# Changing a minibinder against a TACK group aldo/keto reductase

The target is an aldo/keto reductase from the TACK group.

Target sequence: MKYRKFGSTDFDVSVLSFGAHRLPLTNRDESIKMLHYAIDNGVNCIDLGYPYDPKLYEQRARLVSEALQGTCRERVKIAVTLPIMLVSSVSHLDRFLGKNLQLLQIDKVDFCILGELNRKTWPKLNSIEWSEWINKAIESGKIDEVGFSFHDDFQFLKEIVMAYEGWSFCKLRYSYMDVDHHPGTVGLKYAAEKGLAVIVAEPFKGGRLVKPPPEPVAKAWGKLLEKRSLAEWGLLWVWNHSEVSTVVVGMEKMKDVIENVSLADEAEANKLDIWELITFSQVKDAYLKLKPINCATCYCCMPCPVEIDVPRIFEIYNDAVMYEDVKTARFYYHVEQHDVKKCIECYKCENSCPRKIPIVKWLKTIQEALEA

Starting binder: MRYFNFDDFSADDISSFEDEDDIFLLFSFWLRLYANDDDDNPIYDRLLRRLQSAFAELWEKFLDS

Computed backbone of the complex, before any changes:
């Protein structure tokens, strides 16, 4: 296990953090064994993940609590997220913190994450006296360090970082597909330069980067896949950044824990050579070339006389093809109430499209793919 | 995966899910709607309000338990 300084704190964090959000909740004994193996092999940070469903979160928190019984609690830092989308008062912050302390059977949260912050949730949080509440929670010993999770552009990241001097860390989504995306490499480096610990989440882009790759992507990987798995390359690429303190990895099986803990012995910064770095860039380009519809999301085709949201439908379909994820695409297509059968073939959209996309033909293709 | 009619969607519908993947997809959709409310789309605004209300009710019951 390699360790890195946690920002401006005196803590040396394991380069691998245990993401509890993928624990096999139906297999208690395996879940506890997975956590113990990670801790016994040097993992010292456990992230509870985002509390999106109370029933699942309770099961997850109780499993983690059970695994921490005895002396294990003192060997790890516990990171919890307070869900800002659900917070409308200081009382909500206090109730979420108290529920976490209760479920985990702990007196203190080591890393309190205000999340996920963006241009919509940041003003919501600022409508309440959150910083005074945080300072009191730290003074009372209920929280050690406060940070935020973030998914927005770099300019907005700078606003959040500059608005509060008490930030110790941030949690960013980051993979080799995210070099230029929310907030990208520039945002990650800015946060580290400001003395924040950088926690990386979703190093595999929600698992998309560790699925069997489409042929053009597999060709771009080339000989690198003879040496290491997709998961190993994804983690080594993130750890190659000295600005990264730790990577949160969701663990589903004991095999994943064993492999990731073993790989973390190789988690040195600036270790990848120029040919390996070129390969990651070529892999990214190969994924981007899989995008079937060259839509700029400019909305010049709107309004449609029958209210077909063409740019959004194209975004859904492009993601389905790029990542071979038709299930997610069908979910969004139906939940968002899209209906391409309404098309009257008036061609107003095609006449307005600056890229001359054959929109009507694509809508028929999308109907066949997503309405099954 | 089940497709939902959001006209009657509530906290009870979320509580009835047994497939963790479907709950995660629903939450991910809610997060996306929240980030995209700049469009002033009446359908998206209605869906956002229903999802917000359903998740808020679900968590209020849990925080009180």

All structures and binding changes described here are computational predictions, not laboratory observations.

## Step 1: Phenylalanine in place of Met1

Q: Is the variant with phenylalanine in place of Met1 predicted to bind less well than its parent, the best design so far?

A: No, it is predicted to bind about as well. Met1, at the binder's loop-like tip, lies against the target's Lys327, Arg330 and Phe331, whereas phenylalanine finds no lasting contact. The methionine's packing therefore seems to contribute little. The parent stays.

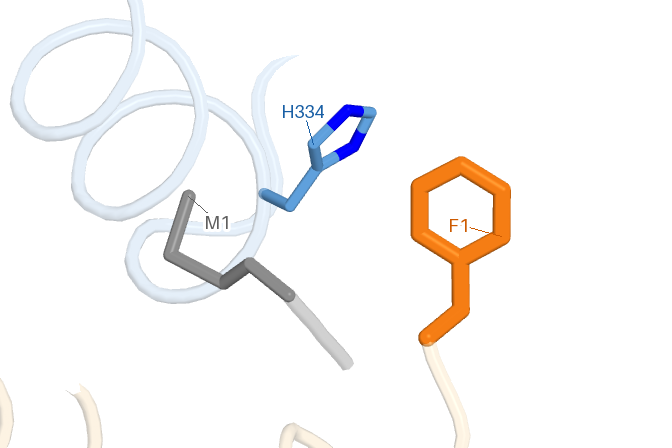
Phenylalanine in place of Met1 near the target's His334, with the old binder laid onto the new pose, the old side chain gray, the new one orange and target residues blue. Dashes in these pictures mark polar contacts in a single prediction; the discussion ignores those that don't recur across predictions.

## Step 2: Glutamine in place of Ser65

Q: Should glutamine in place of Ser65 be avoided?

A: Not necessarily; the prediction is neutral. The binder's last residue hydrogen-bonds to the target's Lys99 through its backbone, both before and after the change. A backbone bond needs no particular side chain, which probably explains the tolerance. Serine is kept.

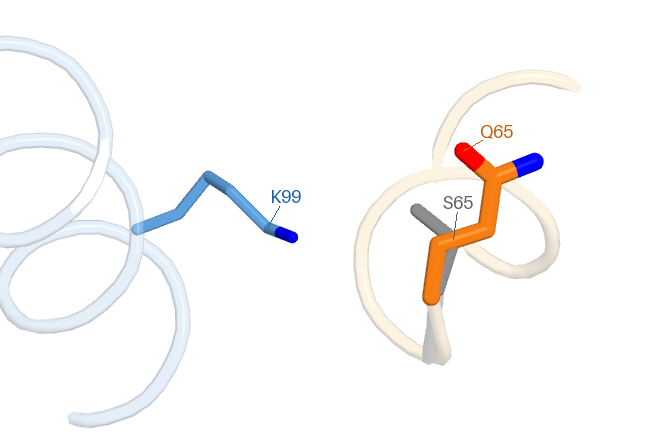
Glutamine in place of Ser65, with the target's Lys99.

## Step 3: Changes at Tyr3, Leu26, Tyr34 and Glu60

Q: What is the expected outcome of combining tryptophan in place of Tyr3, alanine in place of Leu26, arginine in place of Tyr34 and glutamine in place of Glu60?

A: Probably greatly diminished binding, so the changes are dropped. In the parent, Tyr3 sits in a loop against the target's His334. On the binder's second helix, Leu26 meets the target's Phe331, and Tyr34 covers its Met85, Lys120 and Thr121. Glu60, on the third helix, hydrogen-bonds to the target's His92 and forms a salt bridge with its Arg95.

The variant cannot be placed reliably on the target. Alanine offers less packing surface, arginine could repel the target's Lys120, and glutamine lacks the charge for a salt bridge, but no single change can be blamed.

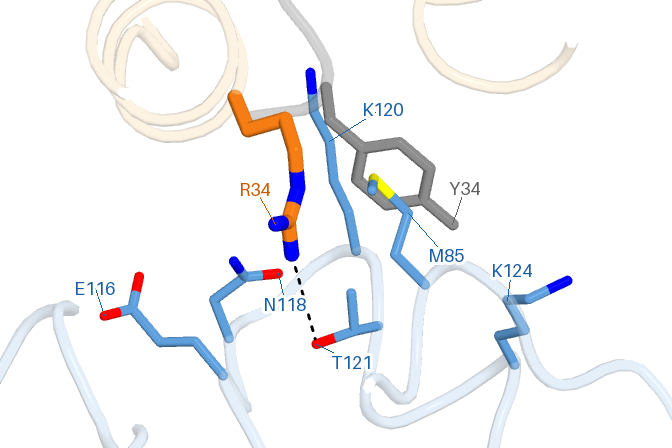
Arginine in place of Tyr34, with the target's Met85, Glu116, Asn118, Lys120, Thr121 and Lys124.

## Step 4: Glutamate in place of Leu63

Q: Can you tell me whether glutamate in place of Leu63 affects binding?

A: It seems to: predicted binding weakens sharply. Leu63, near the end of the third helix, nestles against the target's Arg95, Phe96 and Lys99. The variant's position on the target is too uncertain to read new contacts. Although two of those neighbors are positive, their hydrocarbon stems and the phenylalanine ring probably form a greasy surface that suits leucine better than an acid. Leucine stays.

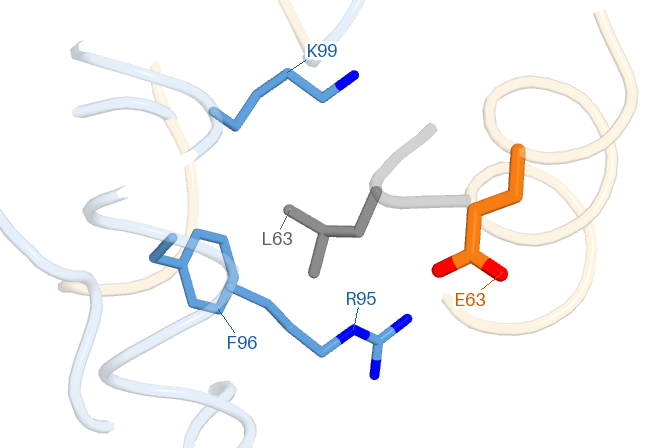
Glutamate in place of Leu63, laid onto the earlier design's pose, with the target's Arg95, Phe96 and Lys99.

## Step 5: Tyrosine in place of Leu58

Q: Should I expect tyrosine in place of Leu58 to boost binding?

A: No, expect a decline. The binder's Leu58, also on the third helix, rests on the target's Pro54. With tyrosine, no dependable bound arrangement emerges. The larger, stiffer side chain may fit poorly against the proline, though no modelled contact confirms this. The parent is retained.

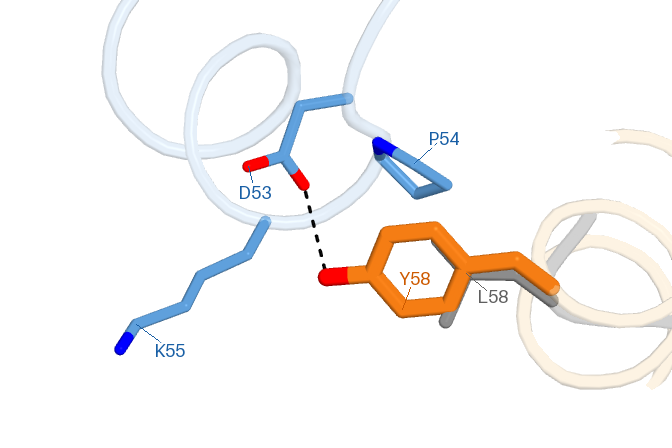
Tyrosine in place of Leu58, with the target's Asp53, Pro54 and Lys55.

## Step 6: Changes at Trp30, Asp37, Tyr44 and Ala56

Q: Is a variant with phenylalanine in place of Trp30, valine in place of Asp37, leucine in place of Tyr44 and valine in place of Ala56 predicted to bind less well than the parent?

A: Yes, less well, and it is set aside. In the parent, Trp30 on the second helix covers the target's Met85 and Leu86, and Asp37 in the following loop makes a salt bridge with the target's Lys120. On the third helix, Tyr44 hydrogen-bonds to the target's Asp309 and leans on its Glu336, while Ala56 just grazes its Leu86.

The variant has no trustworthy placement. Valine and leucine cannot reproduce those polar side-chain bonds, which is a plausible cost, but the four effects cannot be separated.

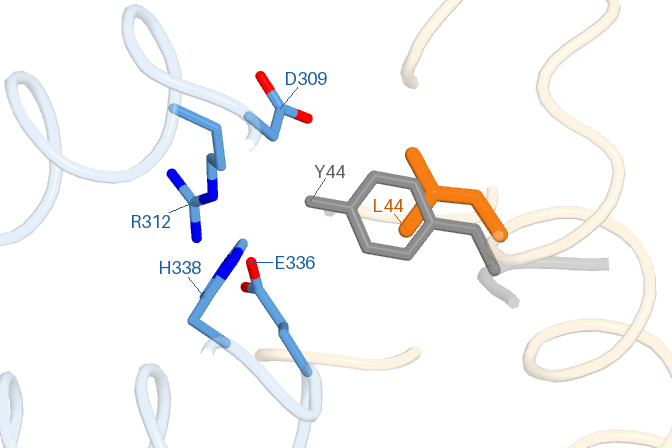
Leucine in place of Tyr44, with the target's Asp309, Arg312, Glu336 and His338.

## Step 7: Glutamine in place of Tyr44

Q: Should glutamine in place of Tyr44 be avoided?

A: Not necessarily; predicted binding is about the same. Glutamine gives up the packing against the target's Glu336 but preserves the hydrogen bond to its Asp309, with an amide replacing the hydroxyl. This suggests that the ring is dispensable when that bond survives. With nothing gained, tyrosine remains.

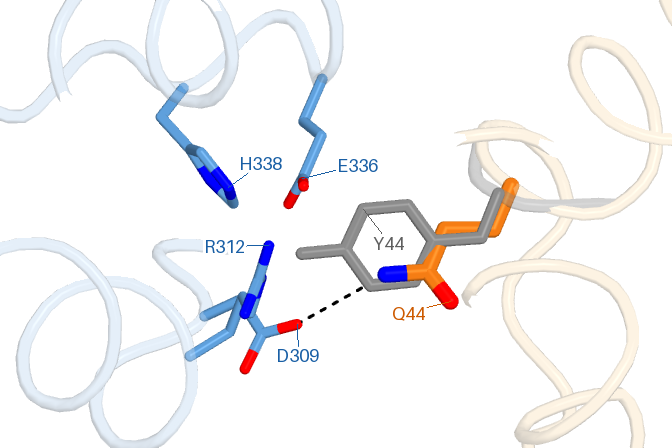
Glutamine in place of Tyr44, with the target's Asp309, Arg312, Glu336 and His338.

## Step 8: Methionine in place of Leu47

Q: What is the expected outcome of methionine in place of Leu47?

A: Probably improved binding. Leu47, on the third helix, touches the target's Glu336, whereas the longer, more flexible methionine reaches its Gln337. The binder's opening loop also gains contacts: Phe4 meets the target's Val335 and makes a backbone hydrogen bond to its Gln337, against which the binder's Phe6 now rests. Methionine may let this whole region settle more closely. The variant becomes the parent.

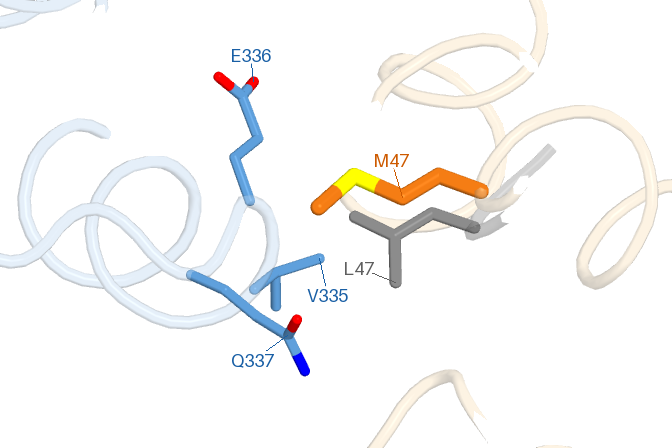
Methionine in place of Leu47, with the target's Val335, Glu336 and Gln337.

## Step 9: Tryptophan in place of Phe62

Q: Can you tell me whether tryptophan in place of Phe62 affects binding?

A: It seems to: predicted binding improves, and the change is carried forward. Phe62, on the third helix, lies among the target's Pro54, Glu58, Lys99 and Leu103, with a backbone hydrogen bond to Lys99. Tryptophan keeps that bond and extends the packing to the target's Tyr57 and Phe96. It also hydrogen-bonds to the target's Glu58, which phenylalanine's ring cannot do.

Nearby, the binder's Ser65 adds a hydrogen bond to the target's Lys99, while its Leu63 loses touch with that lysine and its Trp59 loses a hydrogen bond to the backbone of the target's Tyr52. The broader ring and its ring NH apparently outweigh these losses.

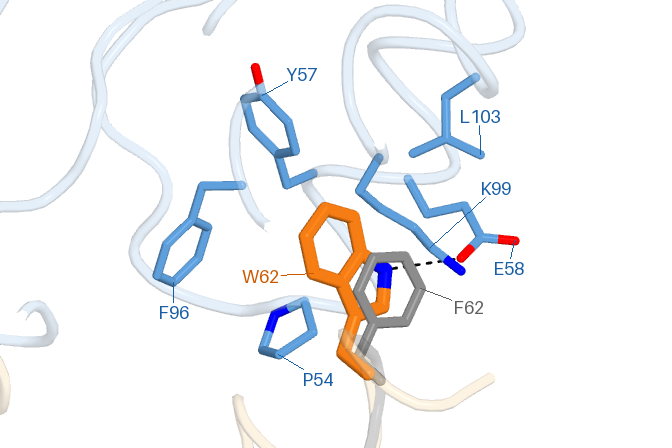
Tryptophan in place of Phe62, with the target's Pro54, Tyr57, Glu58, Phe96, Lys99 and Leu103.

## Step 10: Aspartate in place of Leu63

Q: Should I expect aspartate in place of Leu63 to boost binding?

A: No, expect a steep decline. Aspartate forms a salt bridge with the target's Lys99 but abandons leucine's packing on its Arg95 and Phe96, and several contacts shift elsewhere. Together with the glutamate result, this suggests that a complementary charge cannot replace nonpolar packing here. Leucine is kept.

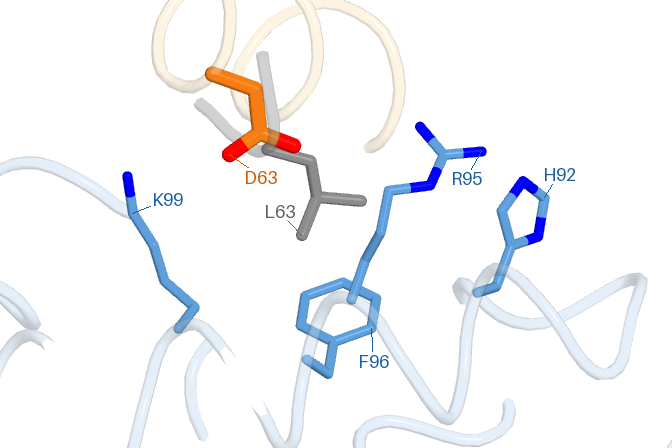
Aspartate in place of Leu63, with the target's His92, Arg95, Phe96 and Lys99.

## Step 11: Changes at Phe4, Phe6, Asp22 and Phe29

Q: Is a variant with isoleucine in place of Phe4, tryptophan in place of Phe6, glutamate in place of Asp22 and leucine in place of Phe29 predicted to bind less well than the parent?

A: No, it is predicted to bind better, and all four changes are adopted. In the opening loop, Ile4 keeps the contact with the target's Val335 and the backbone bond to its Gln337. Trp6 still rests on both residues and adds a hydrogen bond to the Val335 backbone. On the second helix, Glu22 meets the target's Phe331 as aspartate did, and the smaller Leu29 stays on the target's Glu336 but leaves its Val335.

The binder's Leu25 also gains a backbone hydrogen bond to the target's Tyr332, while its Tyr3 and Ile43 lose contacts. The new hydrogen bonds may help, but the credit belongs to the group.

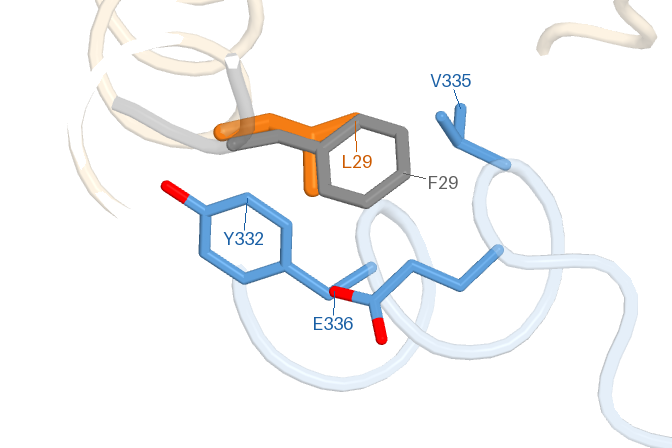
Leucine in place of Phe29, with the target's Tyr332, Val335 and Glu336.

## Step 12: Arginine in place of Leu31

Q: Should arginine in place of Leu31 be avoided?

A: No, it is predicted to boost binding. Leu31, on the second helix, only brushes the target's Met85, Glu116, Asn118 and Arg173. Arginine lies along Met85 and reaches Glu116 to form a salt bridge, which seems to outweigh its closeness to the positive Arg173. Farther away, the binder's Glu20 gains a hydrogen bond to the target's Tyr52 and a salt bridge with its Arg60. This variant is the new parent.

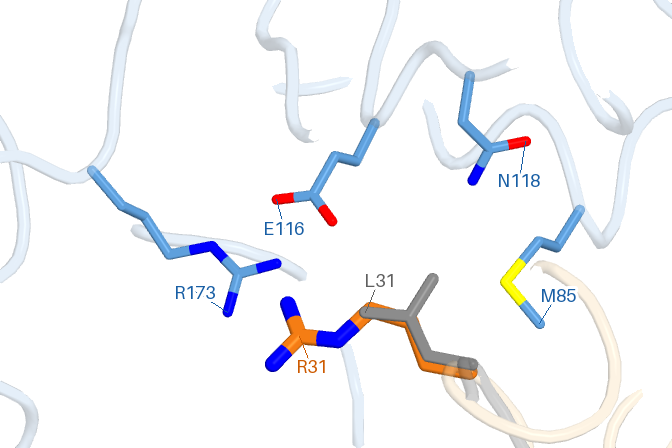
Arginine in place of Leu31, with the target's Met85, Glu116, Asn118 and Arg173.

## Step 13: Glutamate in place of Phe24

Q: What is the expected outcome of glutamate in place of Phe24?

A: Probably diminished binding. Phe24, on the second helix, presses against the target's Tyr52. Glutamate still touches that tyrosine and even hydrogen-bonds to it, but the binder's Glu20 loses its own bond to Tyr52 and its salt bridge with the target's Arg22. Despite a few gains elsewhere, trading an aromatic ring for an acid that may compete with Glu20 looks unfavorable. Phenylalanine stays.

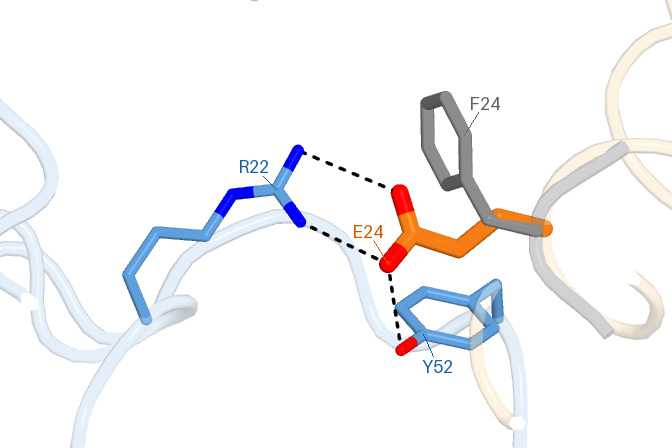
Glutamate in place of Phe24, with the target's Arg22 and Tyr52.

## Step 14: Tyrosine in place of Trp30

Q: Can you tell me whether tyrosine in place of Trp30 affects binding?

A: In the prediction, it doesn't appear to. The smaller ring stays on the target's Met85 but no longer reaches its Leu86, so that second contact may be dispensable. The parent keeps tryptophan.

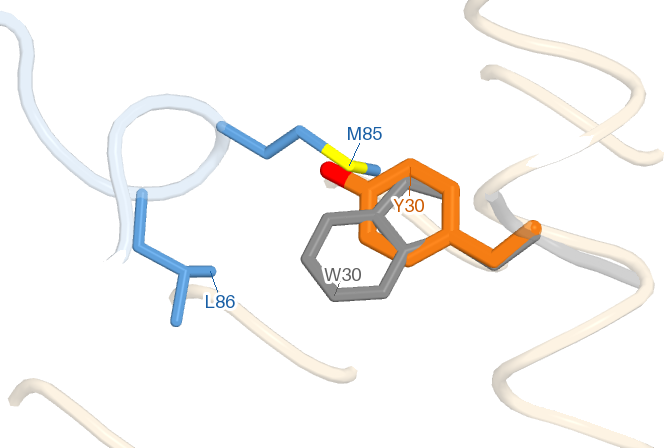
Tyrosine in place of Trp30, with the target's Met85 and Leu86.

## The best design

The design from step 12 is best overall, carrying Ile4, Trp6, Glu22, Leu29, Arg31, Met47 and Trp62. It is predicted to bind far better than the starting binder, with a confidently modelled interface.

Final binder: MRYINWDDFSADDISSFEDEDEIFLLFSLWRRLYANDDDDNPIYDRMLRRLQSAFAELWEKWLDS

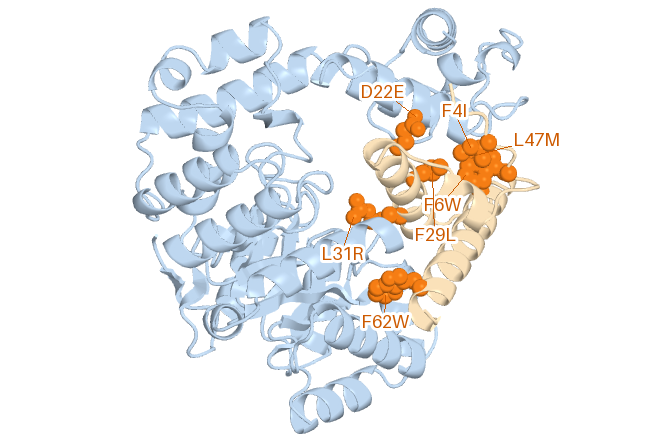
The whole final complex, with the target pale blue, the binder pale orange and side chains that differ from the start as orange spheres.

## What this target wants from a binder

The predictions favor broad nonpolar coverage of the target's Pro54, Tyr57 and Phe96. The binder's Trp59, never varied, spans this patch, and tryptophan at 62 adds both surface and a hydrogen bond to the target's Glu58. Beside them, leucine is preferred to tyrosine at binder position 58 and strongly preferred to either acid at 63.

Along the second helix, the predictions favor phenylalanine at 24 against the target's Tyr52, and accept tryptophan or tyrosine at 30 against its Met85. Arginine suits position 31, where it reaches the target's Glu116. Near the target's Val335 to Gln337, they favor methionine at 47 and, as a set, Ile4, Trp6, Glu22 and Leu29. Binder position 44 accepts tyrosine or glutamine, both hydrogen-bonding to the target's Asp309, and the two chain ends tolerate the changes tried.

Above all, the predictions argue against replacing well-packed nonpolar side chains with acids, as at binder positions 24 and 63, even when a new hydrogen bond or salt bridge results.